Student: What are we starting from?
The target, a helix-turn-helix protein from Clostridioides: MDLIKQIISKKNEMNLSRVKFARYIGVSIRTIERLENGERVASKTLKKIVESLDLDVDYHEYADIQVKKIQFLSWNGGKSTRVYIYEEWIEYLRISKEYPQVDLFFYEDEIWIKKHREKYIEDINLIDKTTKTIFFSNTLKLTIPINWLRELNISEKEPYVSLNLCKDKIILKKTEKILK
The starting 70-residue minibinder: MRIRFEVEGREQEVHVELSDAGYAEAQYVDDGNVIPVRIELDPKKRVYAVQVLLPSGRAVYVEVPVADAQ

Backbone model:
Amino acid sequence: MDLIKQIISKKNEMNLSRVKFARYIGVSIRTIERLENGERVASKTLKKIVESLDLDVDYHEYADIQVKKIQFLSWNGGKSTRVYIYEEWIEYLRISKEYPQVDLFFYEDEIWIKKHREKYIEDINLIDKTTKTIFFSNTLKLTIPINWLRELNISEKEPYVSLNLCKDKIILKKTEKILK
Amino acid sequence: MRIRFEVEGREQEVHVELSDAGYAEAQYVDDGNVIPVRIELDPKKRVYAVQVLLPSGRAVYVEVPVADAQ
Repeated sequence: MDLIKQIISKKNEMNLSRVKFARYIGVSIRTIERLENGERVASKTLKKIVESLDLDVDYHEYADIQVKKIQFLSWNGGKSTRVYIYEEWIEYLRISKEYPQVDLFFYEDEIWIKKHREKYIEDINLIDKTTKTIFFSNTLKLTIPINWLRELNISEKEPYVSLNLCKDKIILKKTEKILK
Repeated sequence: MRIRFEVEGREQEVHVELSDAGYAEAQYVDDGNVIPVRIELDPKKRVYAVQVLLPSGRAVYVEVPVADAQ
């Protein structure tokens, strides 16, 4: 049973209205509406719901896709393309501030971001691989190779990407701006 | 501008011009190694946040007051 179905099943077992169920968990009634309609719910909110209902699931496998805008930066001496990443996700992947390396794997229509390791199993579908460093400042940023972004048709005019946290990686894909 | 900072007991200096977003990348040479440095302005703390990427793969973090940079 998927996580959303488990949450709704729990609400039905408790025989609670949307209002009372939202109050019990400590989330907005709109959050419950989103769950029931199959709409996106943020991973932070899913964590709260899972903990409040004492569900034995890894909520990160059910987390929403985060939509981010690629930053196209220029300074004297260079250009950089980077994306903000949630600190919570980097902690989940066991990547530390002191050793902030990640491996980037380029596939046909997506980029995988994984904890840096010396060896990975060869994959016939892999187009390219590189090692990058997360910049830990007041936010967390990761430089993405600009040529990979171009291959994905990501540009200043269409700069939006989705980030999806999985068990051992973050998947980056081209997406459209979030609508209402 | 010049930003000075200490890494493992040794003073280092980089010359940079920050982007409009308050970001730059730089490097310095230490014992034959090119050491990458990333710098970003934190306007609330009034510091430059500096990340230094050592050859070992370890990162060192230093904050340099805006008042000390010129």
How does the binder sit?

Tutor: Its strands lie against the target's strands and loops. Binder Y23 and E25 rest on target W75, while binder R38, E40 and Q51 surround target F135. Binder E40 also forms salt bridges with target R82 and K141, and binder A59 pairs backbones with target E98. Every structure and outcome here is computed, and nothing is measured.

Student: Each swap is in the binder. How does Q12R compare with the start?

Tutor: It is predicted to bind comparably, so the start stays. Neither side chain makes steady contact with the target, which probably explains the indifference.

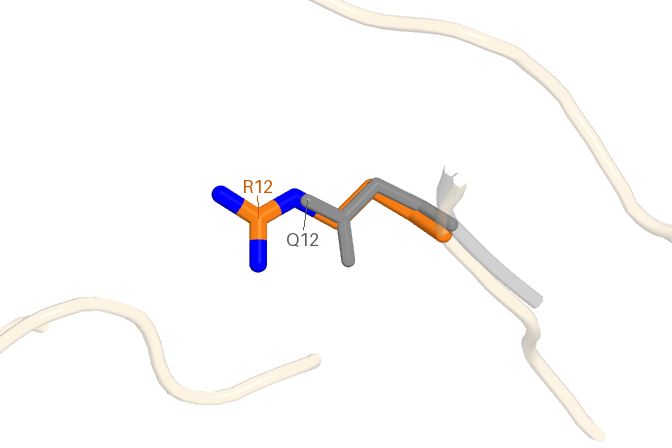
Q12R, with the old side chain gray and the new one orange; target residues, blue in these close-ups, are too distant to appear. Throughout, dashed lines are the polar contacts of just the one model drawn; a bond that most other predictions lack is treated as absent in the text.

Student: Does L53Y make the association less stable?

Tutor: Yes, far less, by prediction. L53 packs against target T133, but with tyrosine the complex has no reliable pose. The ring may be too bulky there.

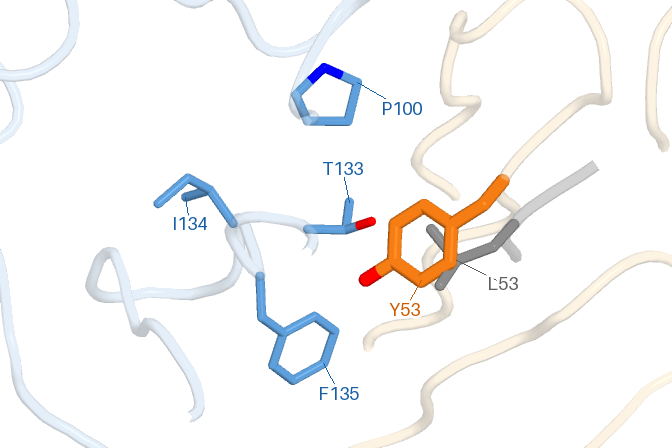
L53Y beside target P100, T133, I134 and F135.

Student: Does E17D help, hurt or do neither?

Tutor: It helps in the predictions and becomes the best design so far. Both acids touch target N76, but binder S19 now hydrogen-bonds to that residue's backbone. The shorter side chain may let this binder loop settle closer.

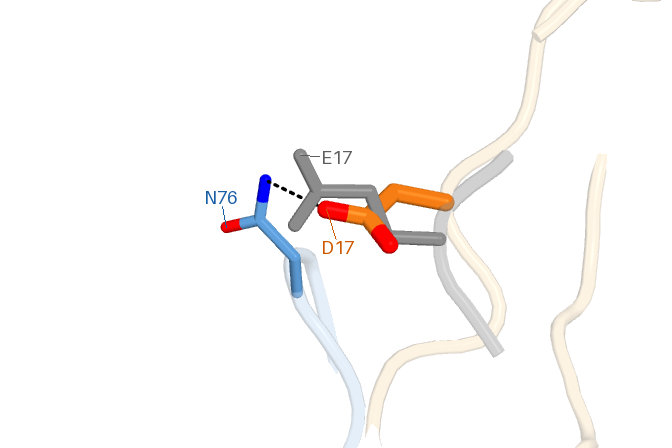
E17D beside target N76.

Student: With D17 kept, is the D42L mutant a stronger or weaker candidate?

Tutor: Weaker, it is predicted. Leucine packs on target N138, which aspartate only grazes. However, binder Y23 loses target L73, binder A24 loses target W75, and the S19 bond goes. The local gain seems to come with a poorer fit elsewhere.

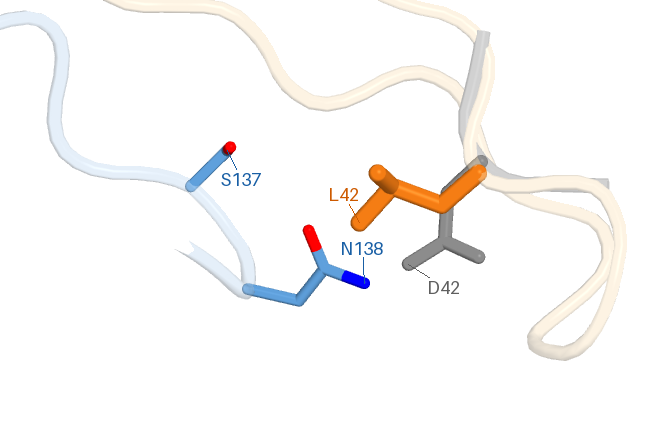
D42L beside target S137 and N138.

Student: How does L18M compare with the best design so far?

Tutor: Its predicted binding is worse. Leucine brushes target W75, whereas methionine has no lasting contact, and the same Y23, A24 and S19 contacts disappear. Perhaps leucine helps shape the loop.

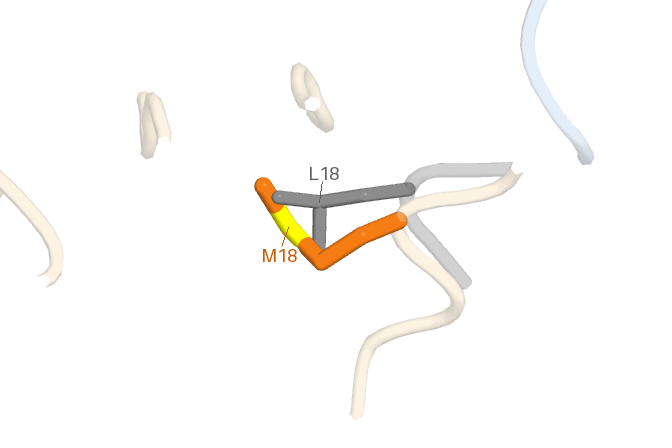
L18M, with no target residue close enough to show.

Student: Does R38E destabilize the complex?

Tutor: No, computed stability is about the same, and the swap is not kept. Arginine packs on target T133 and F135 and hydrogen-bonds to the T133 backbone; glutamate retains only F135. Gains elsewhere, including a bond from binder Q51 to the target F136 backbone, may offset the losses. Positive charge seems dispensable here.

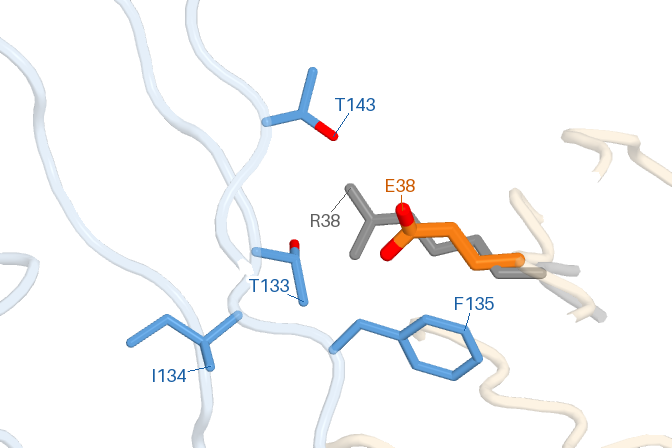
R38E beside target T133, I134, F135 and T143.

Student: How would you rate E40D?

Tutor: It is predicted to hurt. Aspartate keeps the salt bridges and the hydrogen bond to target S137, but no longer packs on target K141, and the S19 bond is lost. Glutamate's extra carbon probably gives a more comfortable reach.

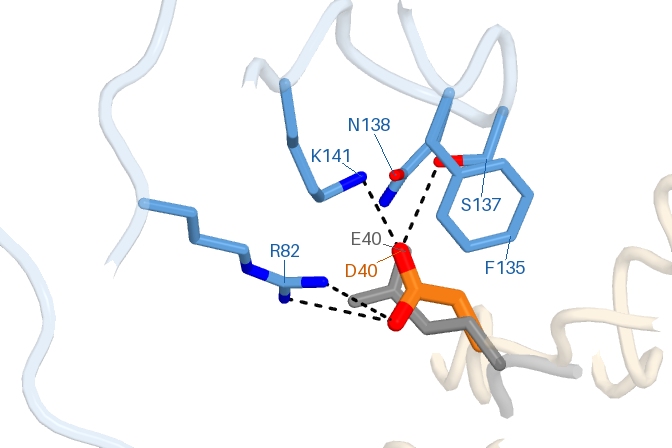
E40D beside target R82, F135, S137, N138 and K141.

Student: Would V29D make a stronger or weaker candidate?

Tutor: A much weaker one, in the modelling. Neither residue steadily touches the target, and although the S19 bond goes, the contacts hardly explain the drop. Valine favors strands and aspartate does not, so the binder's fold may suffer.

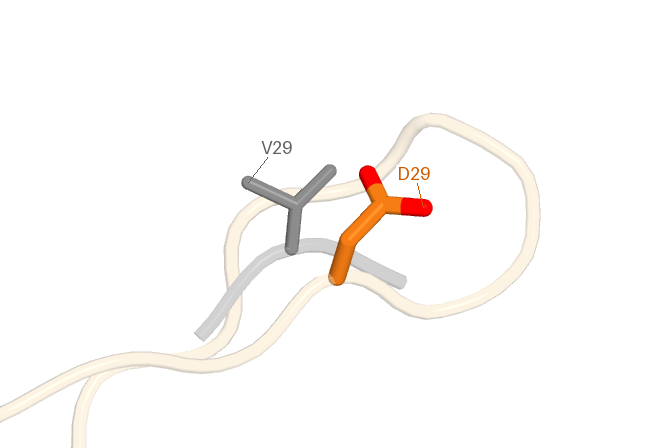
V29D, with no target residue near enough to draw.

Student: How does binding compare after E25F?

Tutor: It is expected to be far worse. Both side chains lie on target W75, but binder A24 loses that tryptophan, and the hydrogen bonds from binder S19 and G57 to the target vanish. Pairing two aromatic rings may cost more in fit than it returns.

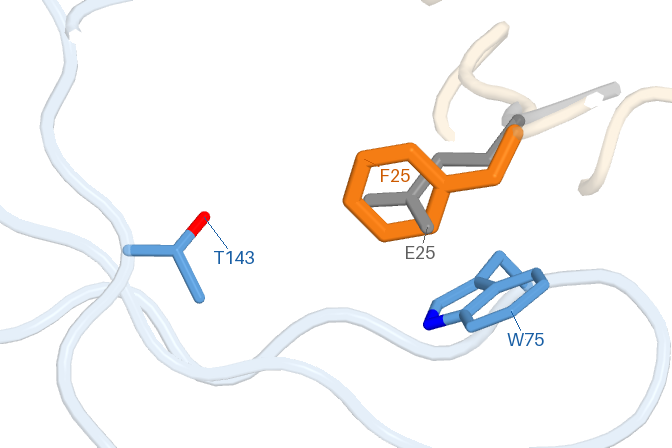
E25F beside target W75 and T143.

Student: Is the association less stable with D17Y?

Tutor: Yes, the prediction is much less stable. Tyrosine still touches target N76, but the S19 bond and A24 packing are lost. Aspartate beats both glutamate and tyrosine, suggesting this loop position prefers something short.

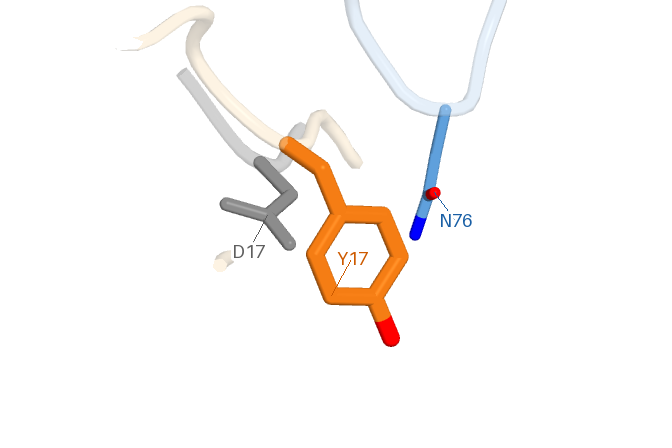
D17Y beside target N76.

Student: Is Q51N helpful, harmful or neutral?

Tutor: Very harmful, as modelled. Glutamine packs on target F135 and hydrogen-bonds to the target I134 backbone; with asparagine, no dependable pose emerges. The same amide on a shorter stem probably cannot reach.

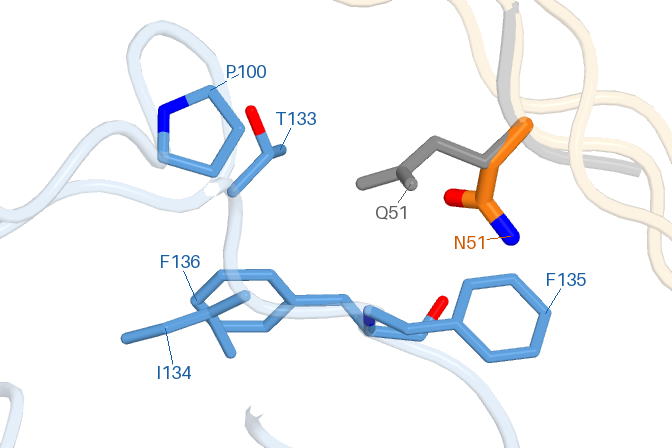
Q51N laid onto the earlier design's pose, beside target P100, T133, I134, F135 and F136.

Student: Is the A59Y mutant stronger or weaker?

Tutor: Far weaker, by prediction. Alanine sits against target P100 while its backbone bonds to target E98. The mutant's placement is uncertain, plausibly because a large ring prevents the backbones from approaching.

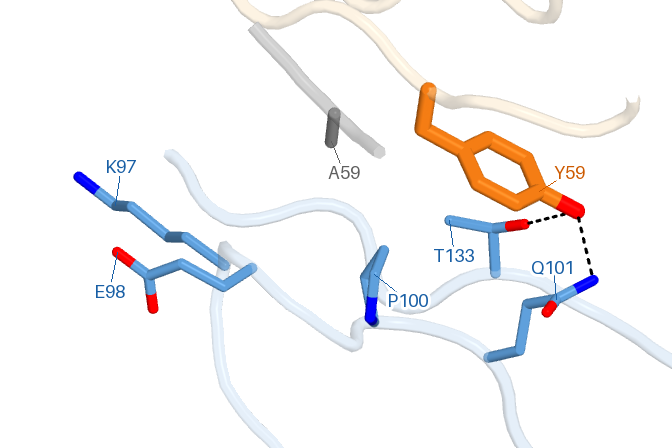
A59Y beside target K97, E98, P100, Q101 and T133.

Student: Where does A21I stand against the best design so far?

Tutor: It is predicted to bind worse. Alanine skims target S74 and W75. Isoleucine packs on target L73 instead, and the S19 bond disappears, so the added bulk may displace the loop.

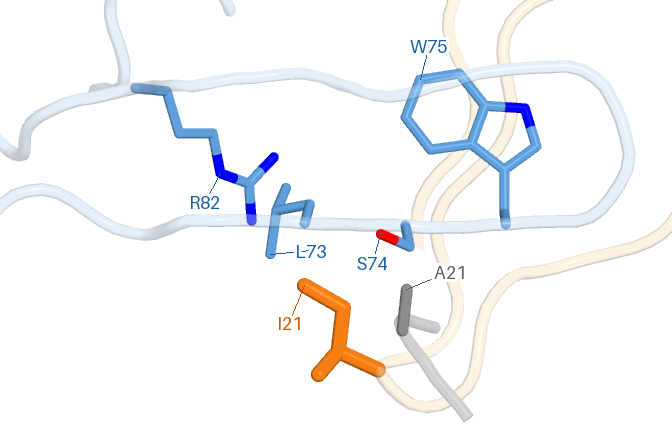
A21I beside target L73, S74, W75 and R82.

Student: Does L53F lower stability?

Tutor: Yes, sharply, in the computation. Leucine's fit against target T133 again gives way to a complex that cannot be placed with confidence. Phenylalanine lacks tyrosine's hydroxyl, so the ring itself is the likely problem.

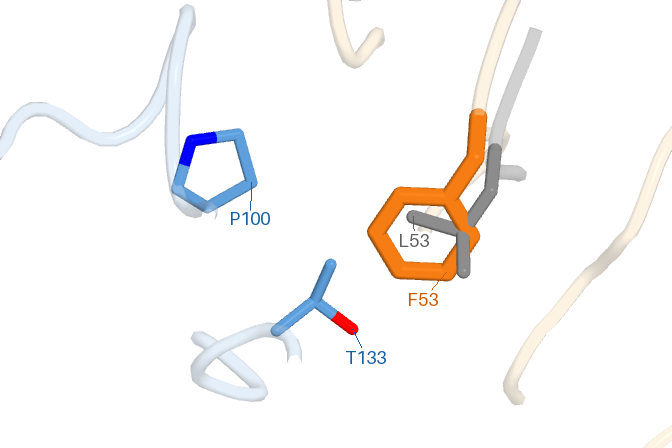
L53F beside target P100 and T133.

Student: What is the verdict on S19A?

Tutor: Neutral, by prediction, so serine stays. Serine packs on target W75 and bonds to the target N76 backbone, while alanine only grazes both. That bond is evidently expendable: its loss in other mutants may signal a shifted loop without causing their decline.

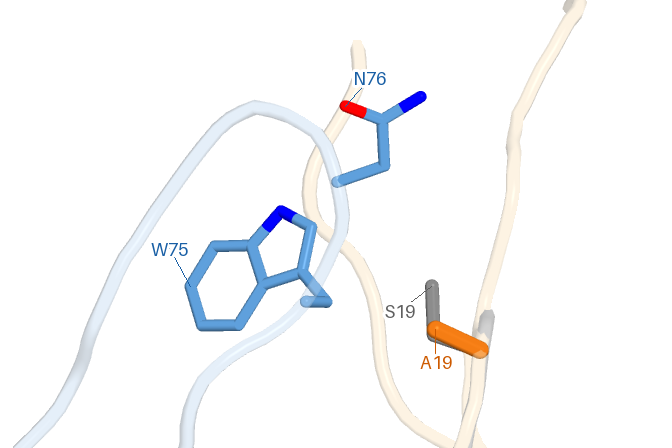
S19A beside target W75 and N76.

Student: Would A21K strengthen or weaken the candidate?

Tutor: It is expected to weaken it greatly. Like isoleucine, lysine trades light contact with target S74 and W75 for packing on L73, and the S19 bond goes. Both suggest limited room, and a charge beside that leucine may add to the cost.

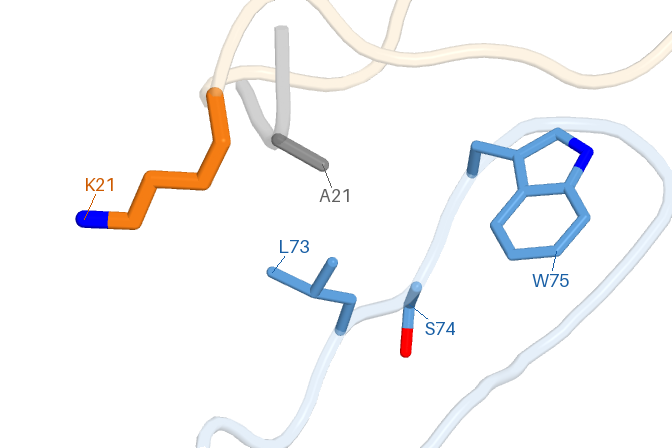
A21K beside target L73, S74 and W75.

Student: How does Y23I compare?

Tutor: Modelled binding is far worse. Tyrosine spans target L73, W75 and F135, whereas isoleucine just brushes L73 and R82. Binder D17, S19 and A24 lose contacts too. The broad ring appears to anchor this side of the interface.

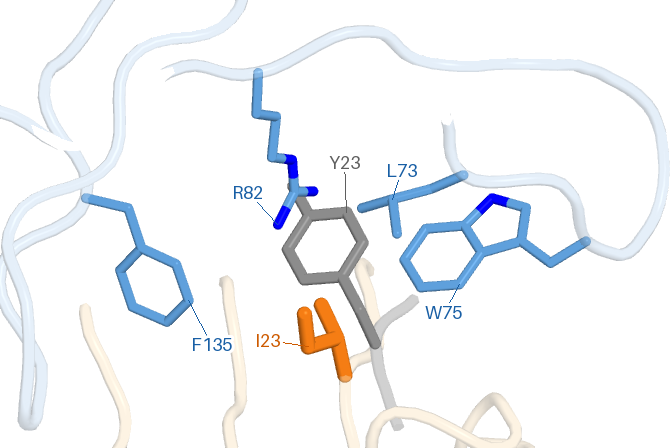
Y23I beside target L73, W75, R82 and F135.

Student: Does R38M make the association less stable?

Tutor: No, it is predicted to be more stable, and this becomes the best design so far. Methionine gives up arginine's hydrogen bond but still packs on target T133 and F135. Binder Q51 gains a bond to the target F136 backbone, binder L53 moves from target T133 to P100 and Q101, and binder G57 loses its bond to Q101. Glutamate also allows the new Q51 bond without an overall gain, so methionine's uncharged packing on both residues may be the difference.

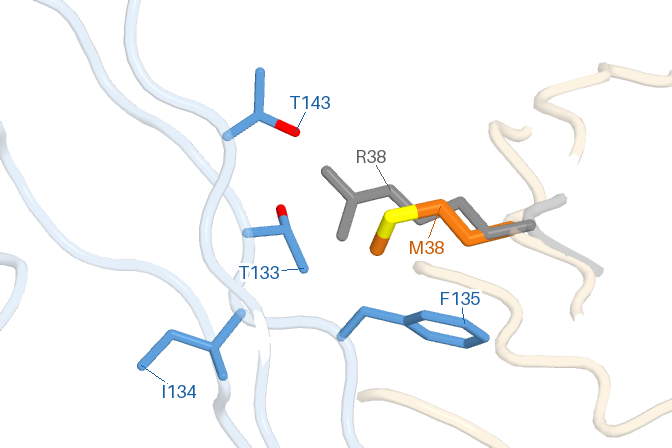
R38M beside target T133, I134, F135 and T143.

Student: Which design is best overall?

Tutor: The one carrying E17D and R38M, predicted to bind far better than the start, with a confidently modelled interface.
Its sequence: MRIRFEVEGREQEVHVDLSDAGYAEAQYVDDGNVIPVMIELDPKKRVYAVQVLLPSGRAVYVEVPVADAQ

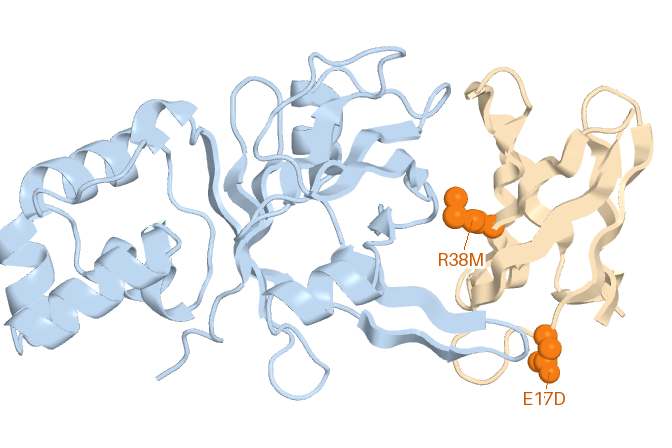
The final complex, with the target pale blue, the binder pale orange and the side chains at E17D and R38M as orange spheres.

Student: So what does this target want from a binder?

Tutor: The predictions favor covering target W75 and F135 with closely fitting side chains. On the binder, that means an aromatic ring at 23, flexible hydrophobic methionine at 38, and glutamine at 51, long enough to reach the target backbone. Glutamate at 40 suits target R82 and K141. Near target P100, they favor leucine at 53 and a small residue at 59, where the backbones pair. The loop facing target W75 and N76 does best with short aspartate at 17, leucine at 18 and alanine at 21.

They disfavor aromatic rings at 17, 25, 53 and 59, shorter side chains at 40 and 51, leucine at 42, and aspartate at 29, even though that position lacks steady target contact. A new contact appears worthwhile only if the surrounding fit survives.